User: The target is the FAD assembly factor SdhE from Alphaproteobacteria, and the binder is a nanobody. Residues are numbered sequentially along each chain shown.
Target sequence: MKNNNYKQKLIKKLKYRSIYSGSKESDFILSNFAKKNLNNLSISELESYEKFLTLGDVNIWNWVSKNETTPFFEDQNYVKFILLMRNN
Starting binder sequence: QVQLVESGGSLVQPGGSLRLSCAASGRTFILSPMGWFRQAPGKEREFVAAINLNDGSTNYADSAKGRFTLSRDNTKNTVYLQMNSLKPDDTAVYYCAASLISNGLRTGSGVNYWGQGTQVTVSS

Structure prediction before any mutation:
């Protein structure tokens, strides 16, 4: 039951959450990622990104900007998001 | 992290065939699609074909449909572009491309890794 309308609503929601992620530092990283990438994510990748955002702006900042060692993630998309954010 | 190396570009007569290869090395398990773009002299780089490494599904530009076939080896580390019925308009530098995200090869902006390019020349 996941169709193009569902996908577009999810993209819109996640663009908003990426801009207003909780801190000035994480807002910058996440908004740049969202602008470049969200339209190219599959539905499952978008759903992974939604869960990724719940990991917390401090954690994301540390993984991306300070290159801190990440924990093991069962969802390998989290690794892909961090790598994409580090290269931007 | 990931390096892409193309091979197989050559001079060929119209109507001929070529097989291009792209070998990925490094942290290849993070790649989602791999595929090919090409750039003719004086033109923008354009999409040719992509394969999703997870499910094997393929997508082709209209100019490639029916003549080009994209495939992969068992390890998913190498992709091949079989080009048949080649025309002078196919003359270009062909670039291997890869992305971390499923639809990242729809345009050049979603590409995360580029190869160095291999020249294909179709000469009458």
How does the starting design sit?

Model: It uses its first and third binding loops. In the first, Ile30 packs against the target's Leu83. In the third, Leu100 packs on the target's Leu84, Ile101 on its Asn37, Asn40 and Leu41, and Asn103 on its Asn40, with a backbone-to-backbone hydrogen bond there too. Ser102 hydrogen-bonds to the target's Glu45 through both backbone and side chain. Every structure and every binding outcome here comes from a prediction model scoring the interface, not from a laboratory measurement.

User: The first trial puts glutamate in place of Arg27, alanine in place of Ser32 and leucine in place of Ser102. Arg27 lightly touches the target's Val79 and Leu83, Ser32 its Glu45 and Lys80, and Ser102 has the Glu45 hydrogen bonds. Does this set confer improved recognition of the target?

Model: No, predicted recognition is far worse, and the starting design remains the incumbent. The model no longer places the binder with confidence. Leucine cannot replace the serine side chain's hydrogen bond, which may contribute, though the three replacements are not separated.

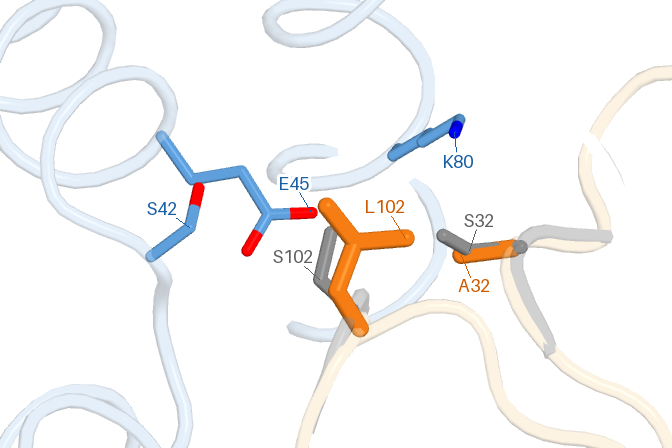
Leucine in place of Ser102 and alanine in place of Ser32, laid onto the earlier pose near the target's Ser42, Glu45 and Lys80; old side chains are gray, new ones orange and target residues blue. Here and below, any dashes link polar atoms that lie close in one sampled model; the text counts only contacts that most of the models share.

User: Next come glutamate in place of Ile30, tryptophan in place of Ile101 and aspartate in place of Asn103. The old residues are the ones you describe at the start. What does this trial do to binding?

Model: It strengthens predicted binding, and this design becomes the incumbent. Trp101 spreads over the target's Phe33, Asn37, Asn40, Leu41, Glu45, Lys80, Phe81 and Leu84, and hydrogen-bonds to Asn37. Asp103 keeps its Asn40 contacts and adds a salt bridge with the target's Lys7. Glu30 only grazes Lys80, while the binder's Phe29 now packs on Leu83. Opposite charges at Lys7 and a large aromatic surface plausibly help, but the shares are unknown.

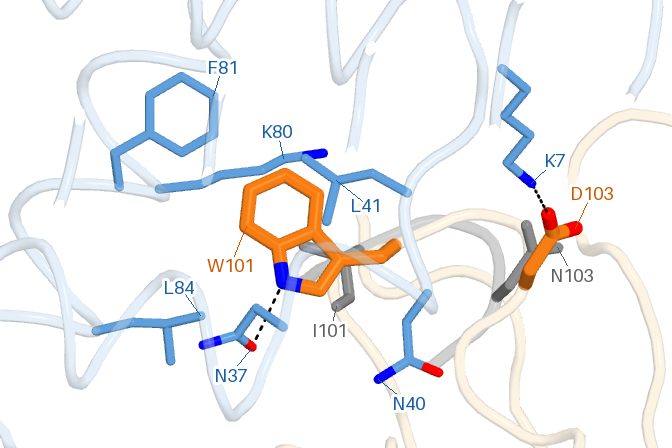
Tryptophan in place of Ile101 and aspartate in place of Asn103, with the target's Lys7, Asn37, Asn40, Leu41, Lys80, Phe81 and Leu84.

User: Now arginine in place of Gly110, tyrosine in place of Asn112 and leucine in place of Tyr113. Gly110 just brushes the target's Asn40; the other two have no steady contact. Can you tell me whether this improves or worsens binding to the target?

Model: It worsens it by a wide margin, according to the predictions, so the incumbent stays. No reliable placement emerges. The old contacts are too slight to explain so large a drop.

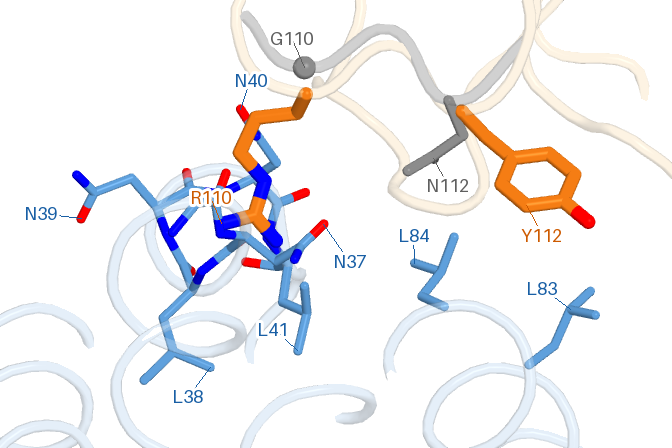
Arginine in place of Gly110 and tyrosine in place of Asn112, laid onto the earlier pose near the target's Asn37, Asn40, Leu41, Leu83 and Leu84.

User: Another trial has arginine in place of Leu100, threonine in place of Asp103 and aspartate in place of Gly110. Leu100 packs on the target's Leu84 and its backbone hydrogen-bonds to Lys80; Asp103 holds Lys7 and Asn40; Gly110 brushes Asn40. Do these replacements tend to improve or spoil binding?

Model: They tend to spoil it, with far weaker binding predicted, and the incumbent is kept. The pose becomes uncertain. A likely factor is charge: arginine brings a positive one close to Lys80, and threonine cannot form the salt bridge with Lys7.

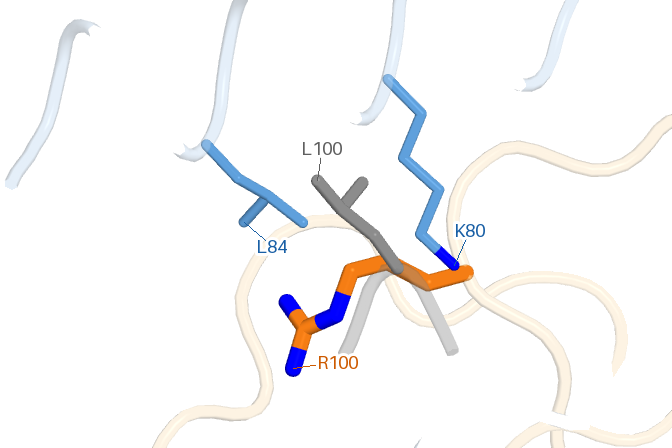
Arginine in place of Leu100, beside the target's Lys80 and Leu84.

User: This one has serine in place of Arg27, threonine in place of Trp101 and histidine in place of Arg106. Arg27 has no steady contact, Trp101 has the broad packing and Asn37 hydrogen bond, and the side chain of Arg106 hydrogen-bonds to the backbone of the target's Asn39. I was wondering whether this makes a weaker binder of the target.

Model: Not weaker; far stronger, by prediction, and it takes over as the incumbent. Thr101 packs only on the target's Asn37, Asn40 and Leu41, and neither Ser27 nor His106 makes a steady contact. Ser102 gains a backbone-to-backbone hydrogen bond with Asn40, while Leu100 loses its backbone bond to Lys80. Contacts are lost overall, so they do not explain the gain; a smaller residue at 101 may simply fit better.

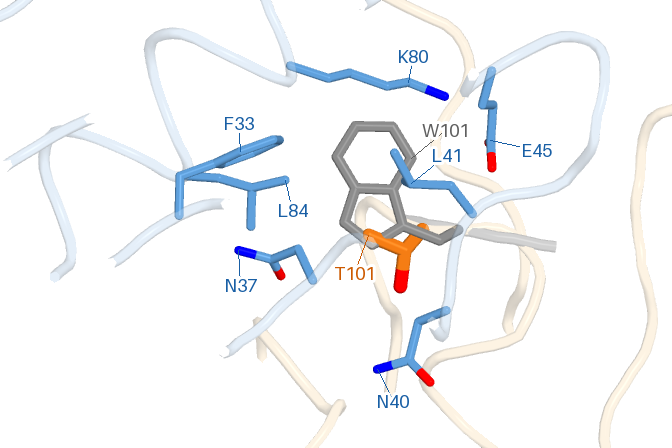
Threonine in place of Trp101, with the target's Phe33, Asn37, Asn40, Leu41, Glu45, Lys80 and Leu84.

User: From there, valine replaces Leu100, glycine replaces Ser102 and alanine replaces Asp103. Leu100 packs on the target's Lys80 and Leu84, Ser102 hydrogen-bonds to Asn40 and Glu45, and Asp103 pairs with Lys7 and contacts Asn40. Does this confer improved recognition?

Model: No, recognition is predicted to be far worse, and the incumbent stands. The binder loses its dependable placement. All three side chains shrink, and two give up polar or charged groups, a plausible cause.

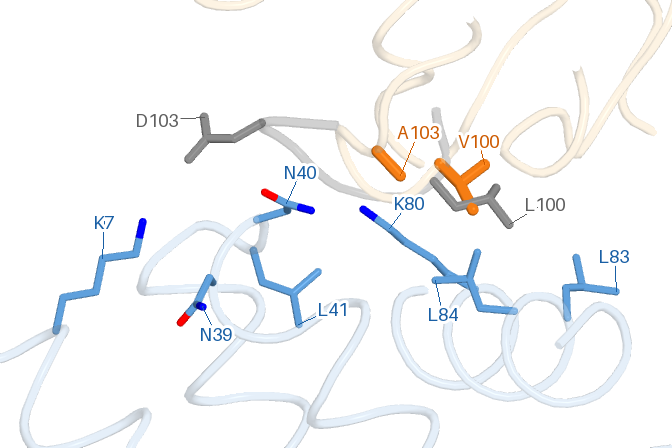
Valine in place of Leu100 and alanine in place of Asp103, near the target's Lys7, Asn40, Lys80, Leu83 and Leu84.

User: What do tryptophan in place of Glu30, glutamine in place of Ser102 and tryptophan in place of Tyr113 do to binding? Glu30 has a backbone hydrogen bond to the target's Lys80, Ser102 its bonds to Asn40 and Glu45, and Tyr113 a faint touch on Leu83.

Model: They weaken it greatly in the model, leaving the incumbent in place. Here the new contacts are visible. Trp30 packs on the target's Gln76, Val79, Lys80 and Leu83, but Phe29 loses its packing on the last three. Gln102 reaches Ser42 and keeps the backbone bond to Glu45, yet loses the bond with Asn40. Trp113 finds no steady contact. The bulky Trp30 possibly displaces Phe29.

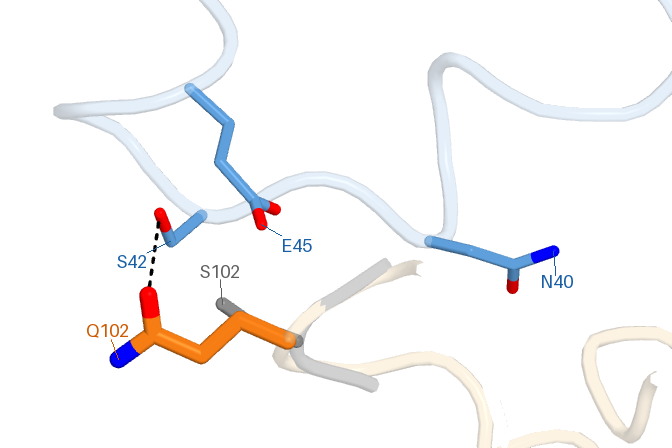
Glutamine in place of Ser102, with the target's Asn40, Ser42 and Glu45.

User: The next trial has leucine in place of Phe29, alanine in place of Asp103 and leucine in place of Gly110. Phe29 packs on the target's Gln76, Val79, Lys80 and Leu83; Asp103 has its Lys7 and Asn40 contacts; Gly110 grazes Asn40. Better or worse?

Model: Far worse, the predictions say, so the incumbent holds. The model is unsure where this variant sits. Losing the aromatic ring and the negative charge together may well matter.

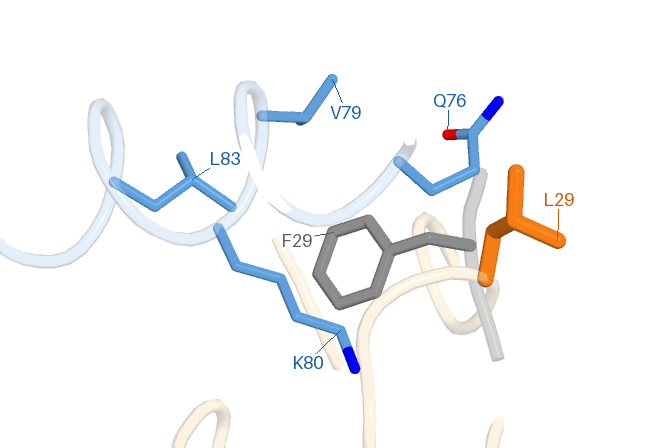
Leucine in place of Phe29, laid onto the earlier pose near the target's Gln76, Val79, Lys80 and Leu83.

User: Consider tryptophan in place of Phe29, glutamine in place of Ser32 and valine in place of Gly104. Phe29 packs as before, Ser32 lightly meets the target's Lys80, and Gly104 lightly meets Asn40. Would this tend to improve or spoil binding?

Model: It would tend to spoil it, and by a large predicted amount; the incumbent is unchanged. Confidence in the pose disappears. All three new side chains are larger, so crowding is a reasonable guess.

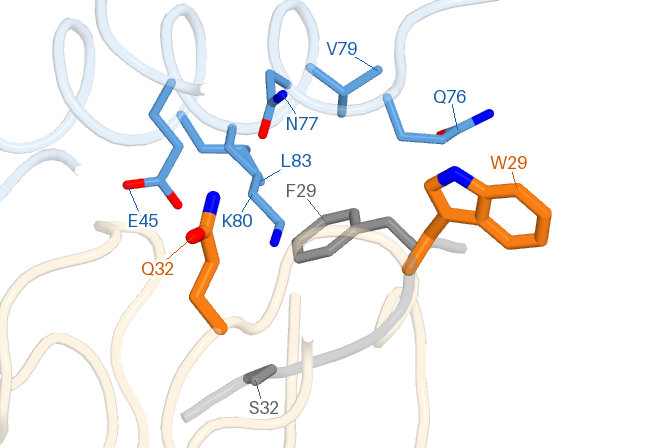
Tryptophan in place of Phe29 and glutamine in place of Ser32, laid onto the earlier pose near the target's Glu45, Gln76, Val79, Lys80 and Leu83.

User: Now leucine in place of Thr101, alanine in place of Asp103 and aspartate in place of Asn112. Thr101 packs on the target's Asn37, Asn40 and Leu41, Asp103 pairs with Lys7 and contacts Asn40, and Asn112 skims Leu84. Is this a weaker binder?

Model: Yes, a much weaker binder by prediction, and the incumbent remains. Leu101 packs on the target's Phe33, Asn37, Leu41, Glu45 and Leu84, a wider set. Ala103 still packs on Asn40 but has no salt bridge with Lys7, and Ser102 loses its backbone bond to Asn40. Asp112 still only skims Leu84. The missing charge pair is a likely contributor.

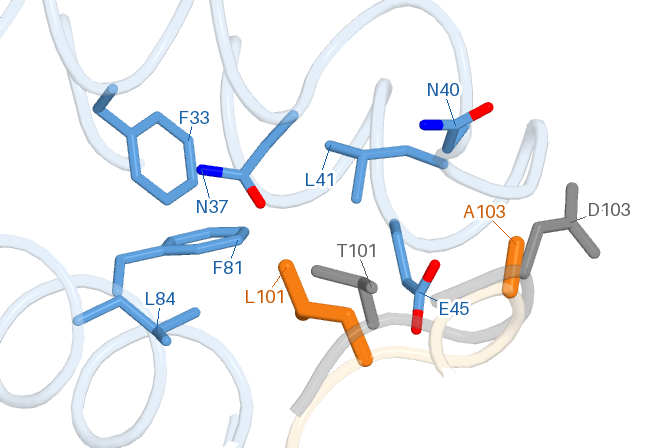
Leucine in place of Thr101 and alanine in place of Asp103, near the target's Phe33, Asn37, Asn40, Leu41, Glu45, Phe81 and Leu84.

User: Does alanine in place of Phe29, with glycine in place of Asp103 and tyrosine in place of Gly104, confer improved recognition? The first two give up the Phe29 packing and the Lys7 and Asn40 contacts; Gly104 only touches the target's Asn40.

Model: No, it is predicted to be recognized far less well, and the incumbent carries on. No trustworthy pose results. Alanine offers little surface for packing, and glycine has no charge for Lys7, either of which could hurt.

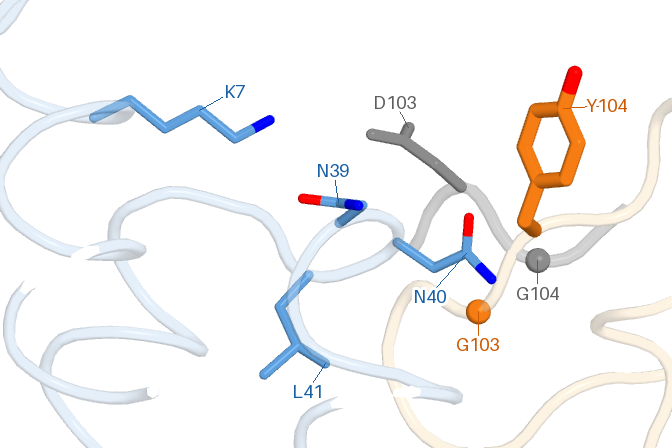
Glycine in place of Asp103 and tyrosine in place of Gly104, laid onto the earlier pose near the target's Lys7, Asn39, Asn40 and Leu41.

User: What happens to binding with isoleucine in place of Phe29, aspartate in place of Leu100 and phenylalanine in place of Asn112? Phe29 and Leu100 have their packing contacts, and Asn112 its slight one with the target's Leu84.

Model: It drops sharply in the predictions, so the incumbent is retained. The placement cannot be relied on. Aspartate puts a charge where Leu100 packs against the target's apolar Leu84, a probable penalty.

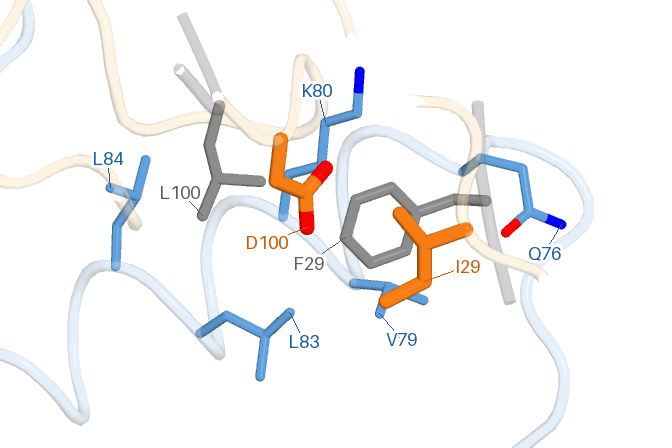
Isoleucine in place of Phe29 and aspartate in place of Leu100, laid onto the earlier pose near the target's Gln76, Val79, Lys80, Leu83 and Leu84.

User: Can you tell me whether tyrosine in place of Phe29, glycine in place of Ser32 and alanine in place of Leu100 improve or worsen binding? Phe29 and Leu100 pack as before, and Ser32 lightly touches the target's Lys80.

Model: They worsen it, with a large predicted loss, and the incumbent stays put. The modelled pose is again doubtful. Alanine is probably too small to recover leucine's packing on Lys80 and Leu84.

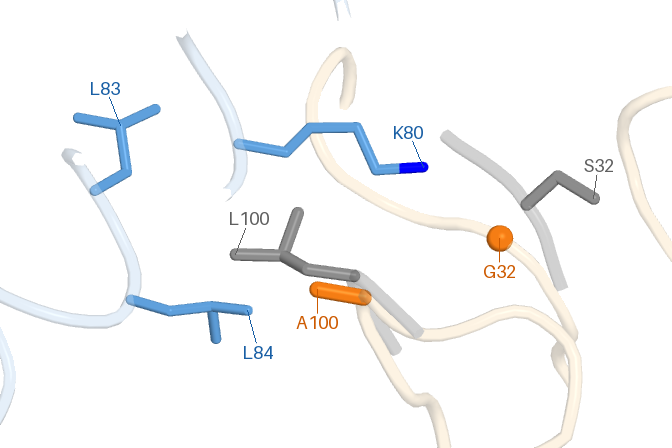
Alanine in place of Leu100 and glycine in place of Ser32, near the target's Lys80, Leu83 and Leu84.

User: Tyrosine in place of Phe29 returns, now with aspartate in place of Glu30 and histidine in place of Thr101. Phe29 has its packing, Glu30 its backbone bond to the target's Lys80, and Thr101 its contacts with Asn37, Asn40 and Leu41. Does this improve or spoil binding?

Model: It spoils it, and severely, as far as the model can tell; the incumbent survives. There is no settled position to examine. Tyrosine adds a polar hydroxyl to a largely apolar contact, which may be unfavorable.

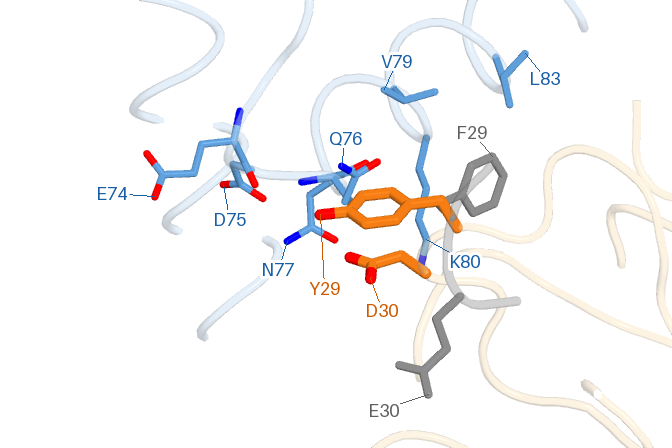
Tyrosine in place of Phe29 and aspartate in place of Glu30, laid onto the earlier pose near the target's Gln76, Val79, Lys80 and Leu83.

User: I was wondering whether arginine in place of Ser102, tyrosine in place of Asp103 and glutamine in place of Gly104 give a weaker binder. Ser102 bonds to the target's Asn40 and Glu45, Asp103 to Lys7 and Asn40, and Gly104 barely meets Asn40.

Model: Yes, a far weaker one is expected, and the incumbent is not displaced. The model loses its grip on the pose. Three bulkier neighbors, and no negative charge for Lys7, plausibly disrupt this stretch.

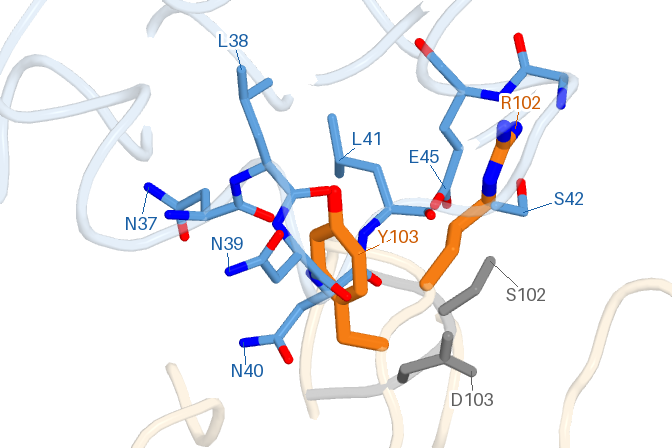
Arginine in place of Ser102 and tyrosine in place of Asp103, laid onto the earlier pose near the target's Asn37, Asn39, Asn40, Leu41, Ser42 and Glu45.

User: Does valine in place of Glu30, threonine in place of Ser102 and alanine in place of Asp103 help recognition? The old residues have the Lys80 backbone bond, the Asn40 and Glu45 bonds, and the Lys7 and Asn40 contacts.

Model: No, predicted recognition is much poorer, and the incumbent is kept. A credible pose is missing. Threonine retains a hydroxyl, so the loss of charge at 103 is the simpler suspicion, though unproven.

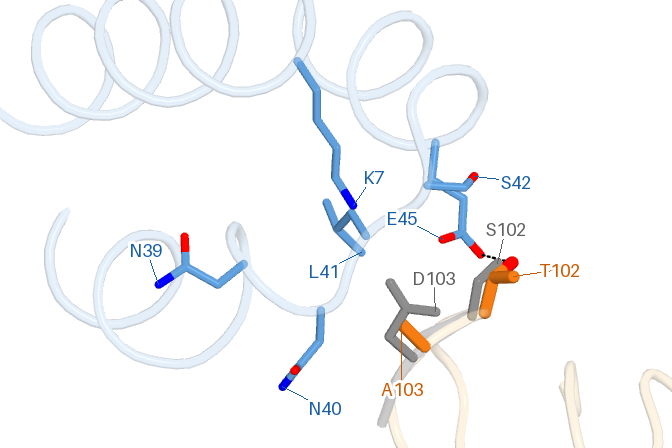
Threonine in place of Ser102 and alanine in place of Asp103, near the target's Lys7, Asn40, Ser42 and Glu45.

User: What does threonine in place of Ser32, phenylalanine in place of Leu100 and asparagine in place of Tyr113 do? Ser32 and Tyr113 have only faint contacts, with the target's Lys80 and Leu83, while Leu100 packs on Lys80 and Leu84.

Model: It weakens computed binding heavily, so the incumbent persists. The model cannot settle on an arrangement. Phenylalanine is apolar too, so its larger size may be the problem.

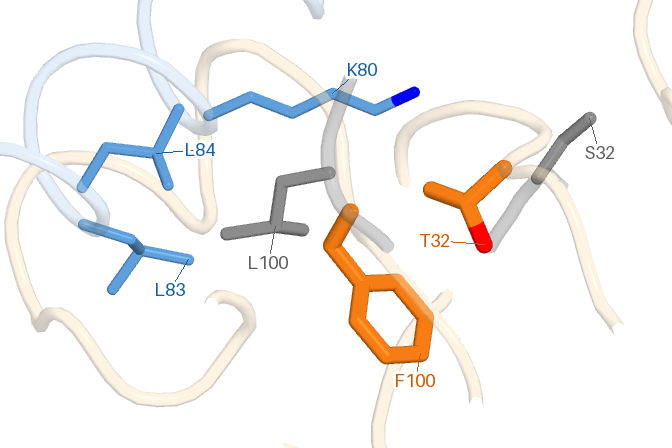
Phenylalanine in place of Leu100 and threonine in place of Ser32, laid onto the earlier pose near the target's Lys80, Leu83 and Leu84.

User: And methionine in place of Leu100, serine in place of Gly104 and valine in place of Tyr113? Leu100 has its packing, and the others only slight touches on the target's Asn40 and Leu83. Better or worse?

Model: Worse, by a large predicted margin, with the incumbent unchanged. Again the pose is unreliable. These are fairly mild replacements, and the contacts do not explain the size of the fall.

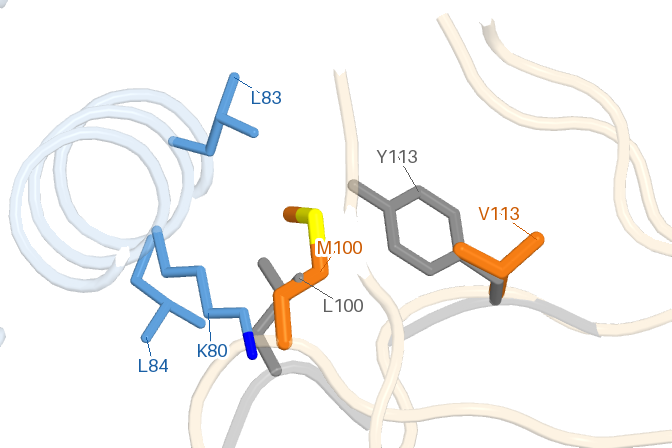
Methionine in place of Leu100 and valine in place of Tyr113, laid onto the earlier pose near the target's Lys80, Leu83 and Leu84.

User: Then tyrosine in place of Thr101, glutamine in place of Ser102 and glutamine in place of Asp103. Thr101 packs on the target's Asn37, Asn40 and Leu41, Ser102 bonds to Asn40 and Glu45, and Asp103 to Lys7 and Asn40. Does this tend to improve or spoil binding?

Model: It tends to spoil it, again with a large predicted loss, and the incumbent stays. No firm pose is found. Glutamine is polar but uncharged, so it cannot keep the salt bridge with Lys7, a likely part of the loss.

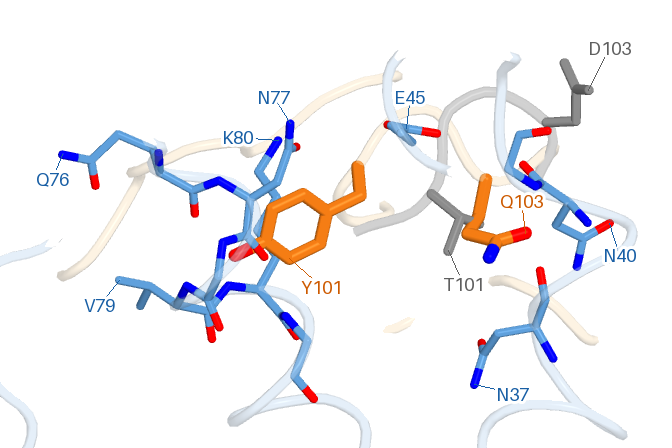
Tyrosine in place of Thr101 and glutamine in place of Asp103, laid onto the earlier pose near the target's Asn37, Asn40, Leu41, Glu45, Lys80 and Phe81.

User: Which design is best overall, and what does this target want from a binder?

Model: The best is the incumbent that carries Ser27, Glu30, Thr101, Asp103 and His106. It is predicted to bind far better than the starting design, with moderate confidence in its interface.
Final binder sequence: QVQLVESGGSLVQPGGSLRLSCAASGSTFELSPMGWFRQAPGKEREFVAAINLNDGSTNYADSAKGRFTLSRDNTKNTVYLQMNSLKPDDTAVYYCAASLTSDGLHTGSGVNYWGQGTQVTVSS

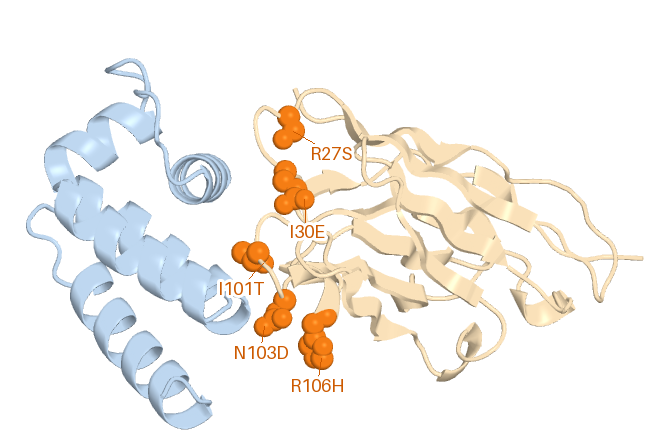
The whole final complex, with the target pale blue, the binder pale orange and the side chains that differ from the start shown as orange spheres.

Model: The predictions favor two anchoring patches. On the first, Phe29 packs on the target's Gln76, Val79, Lys80 and Leu83, and Leu100 on its Lys80 and Leu84. Both positions seem to want the apolar side chain they have: every set that alters either one loses badly, whether the newcomer is smaller, larger or polar.

On the second, Asp103 offers a negative charge to the target's Lys7, and every set that removes it falls far behind. Ser102, small and able to hydrogen-bond, suits Asn40 and Glu45; no set replacing it succeeds. Position 101 favors the modest threonine. Tryptophan there belongs to an improved set, but the set that brings in threonine does far better, and those with leucine, histidine or tyrosine fail. Glu30 is best left alone, although its recorded bond to Lys80 comes from the backbone, so the role of its side chain is unclear.

The predictions also advise against bulk at Gly104 and Gly110, and against assuming that more contact means better binding. Since replacements always arrive in threes, these are patterns across sets, not proof for any single residue.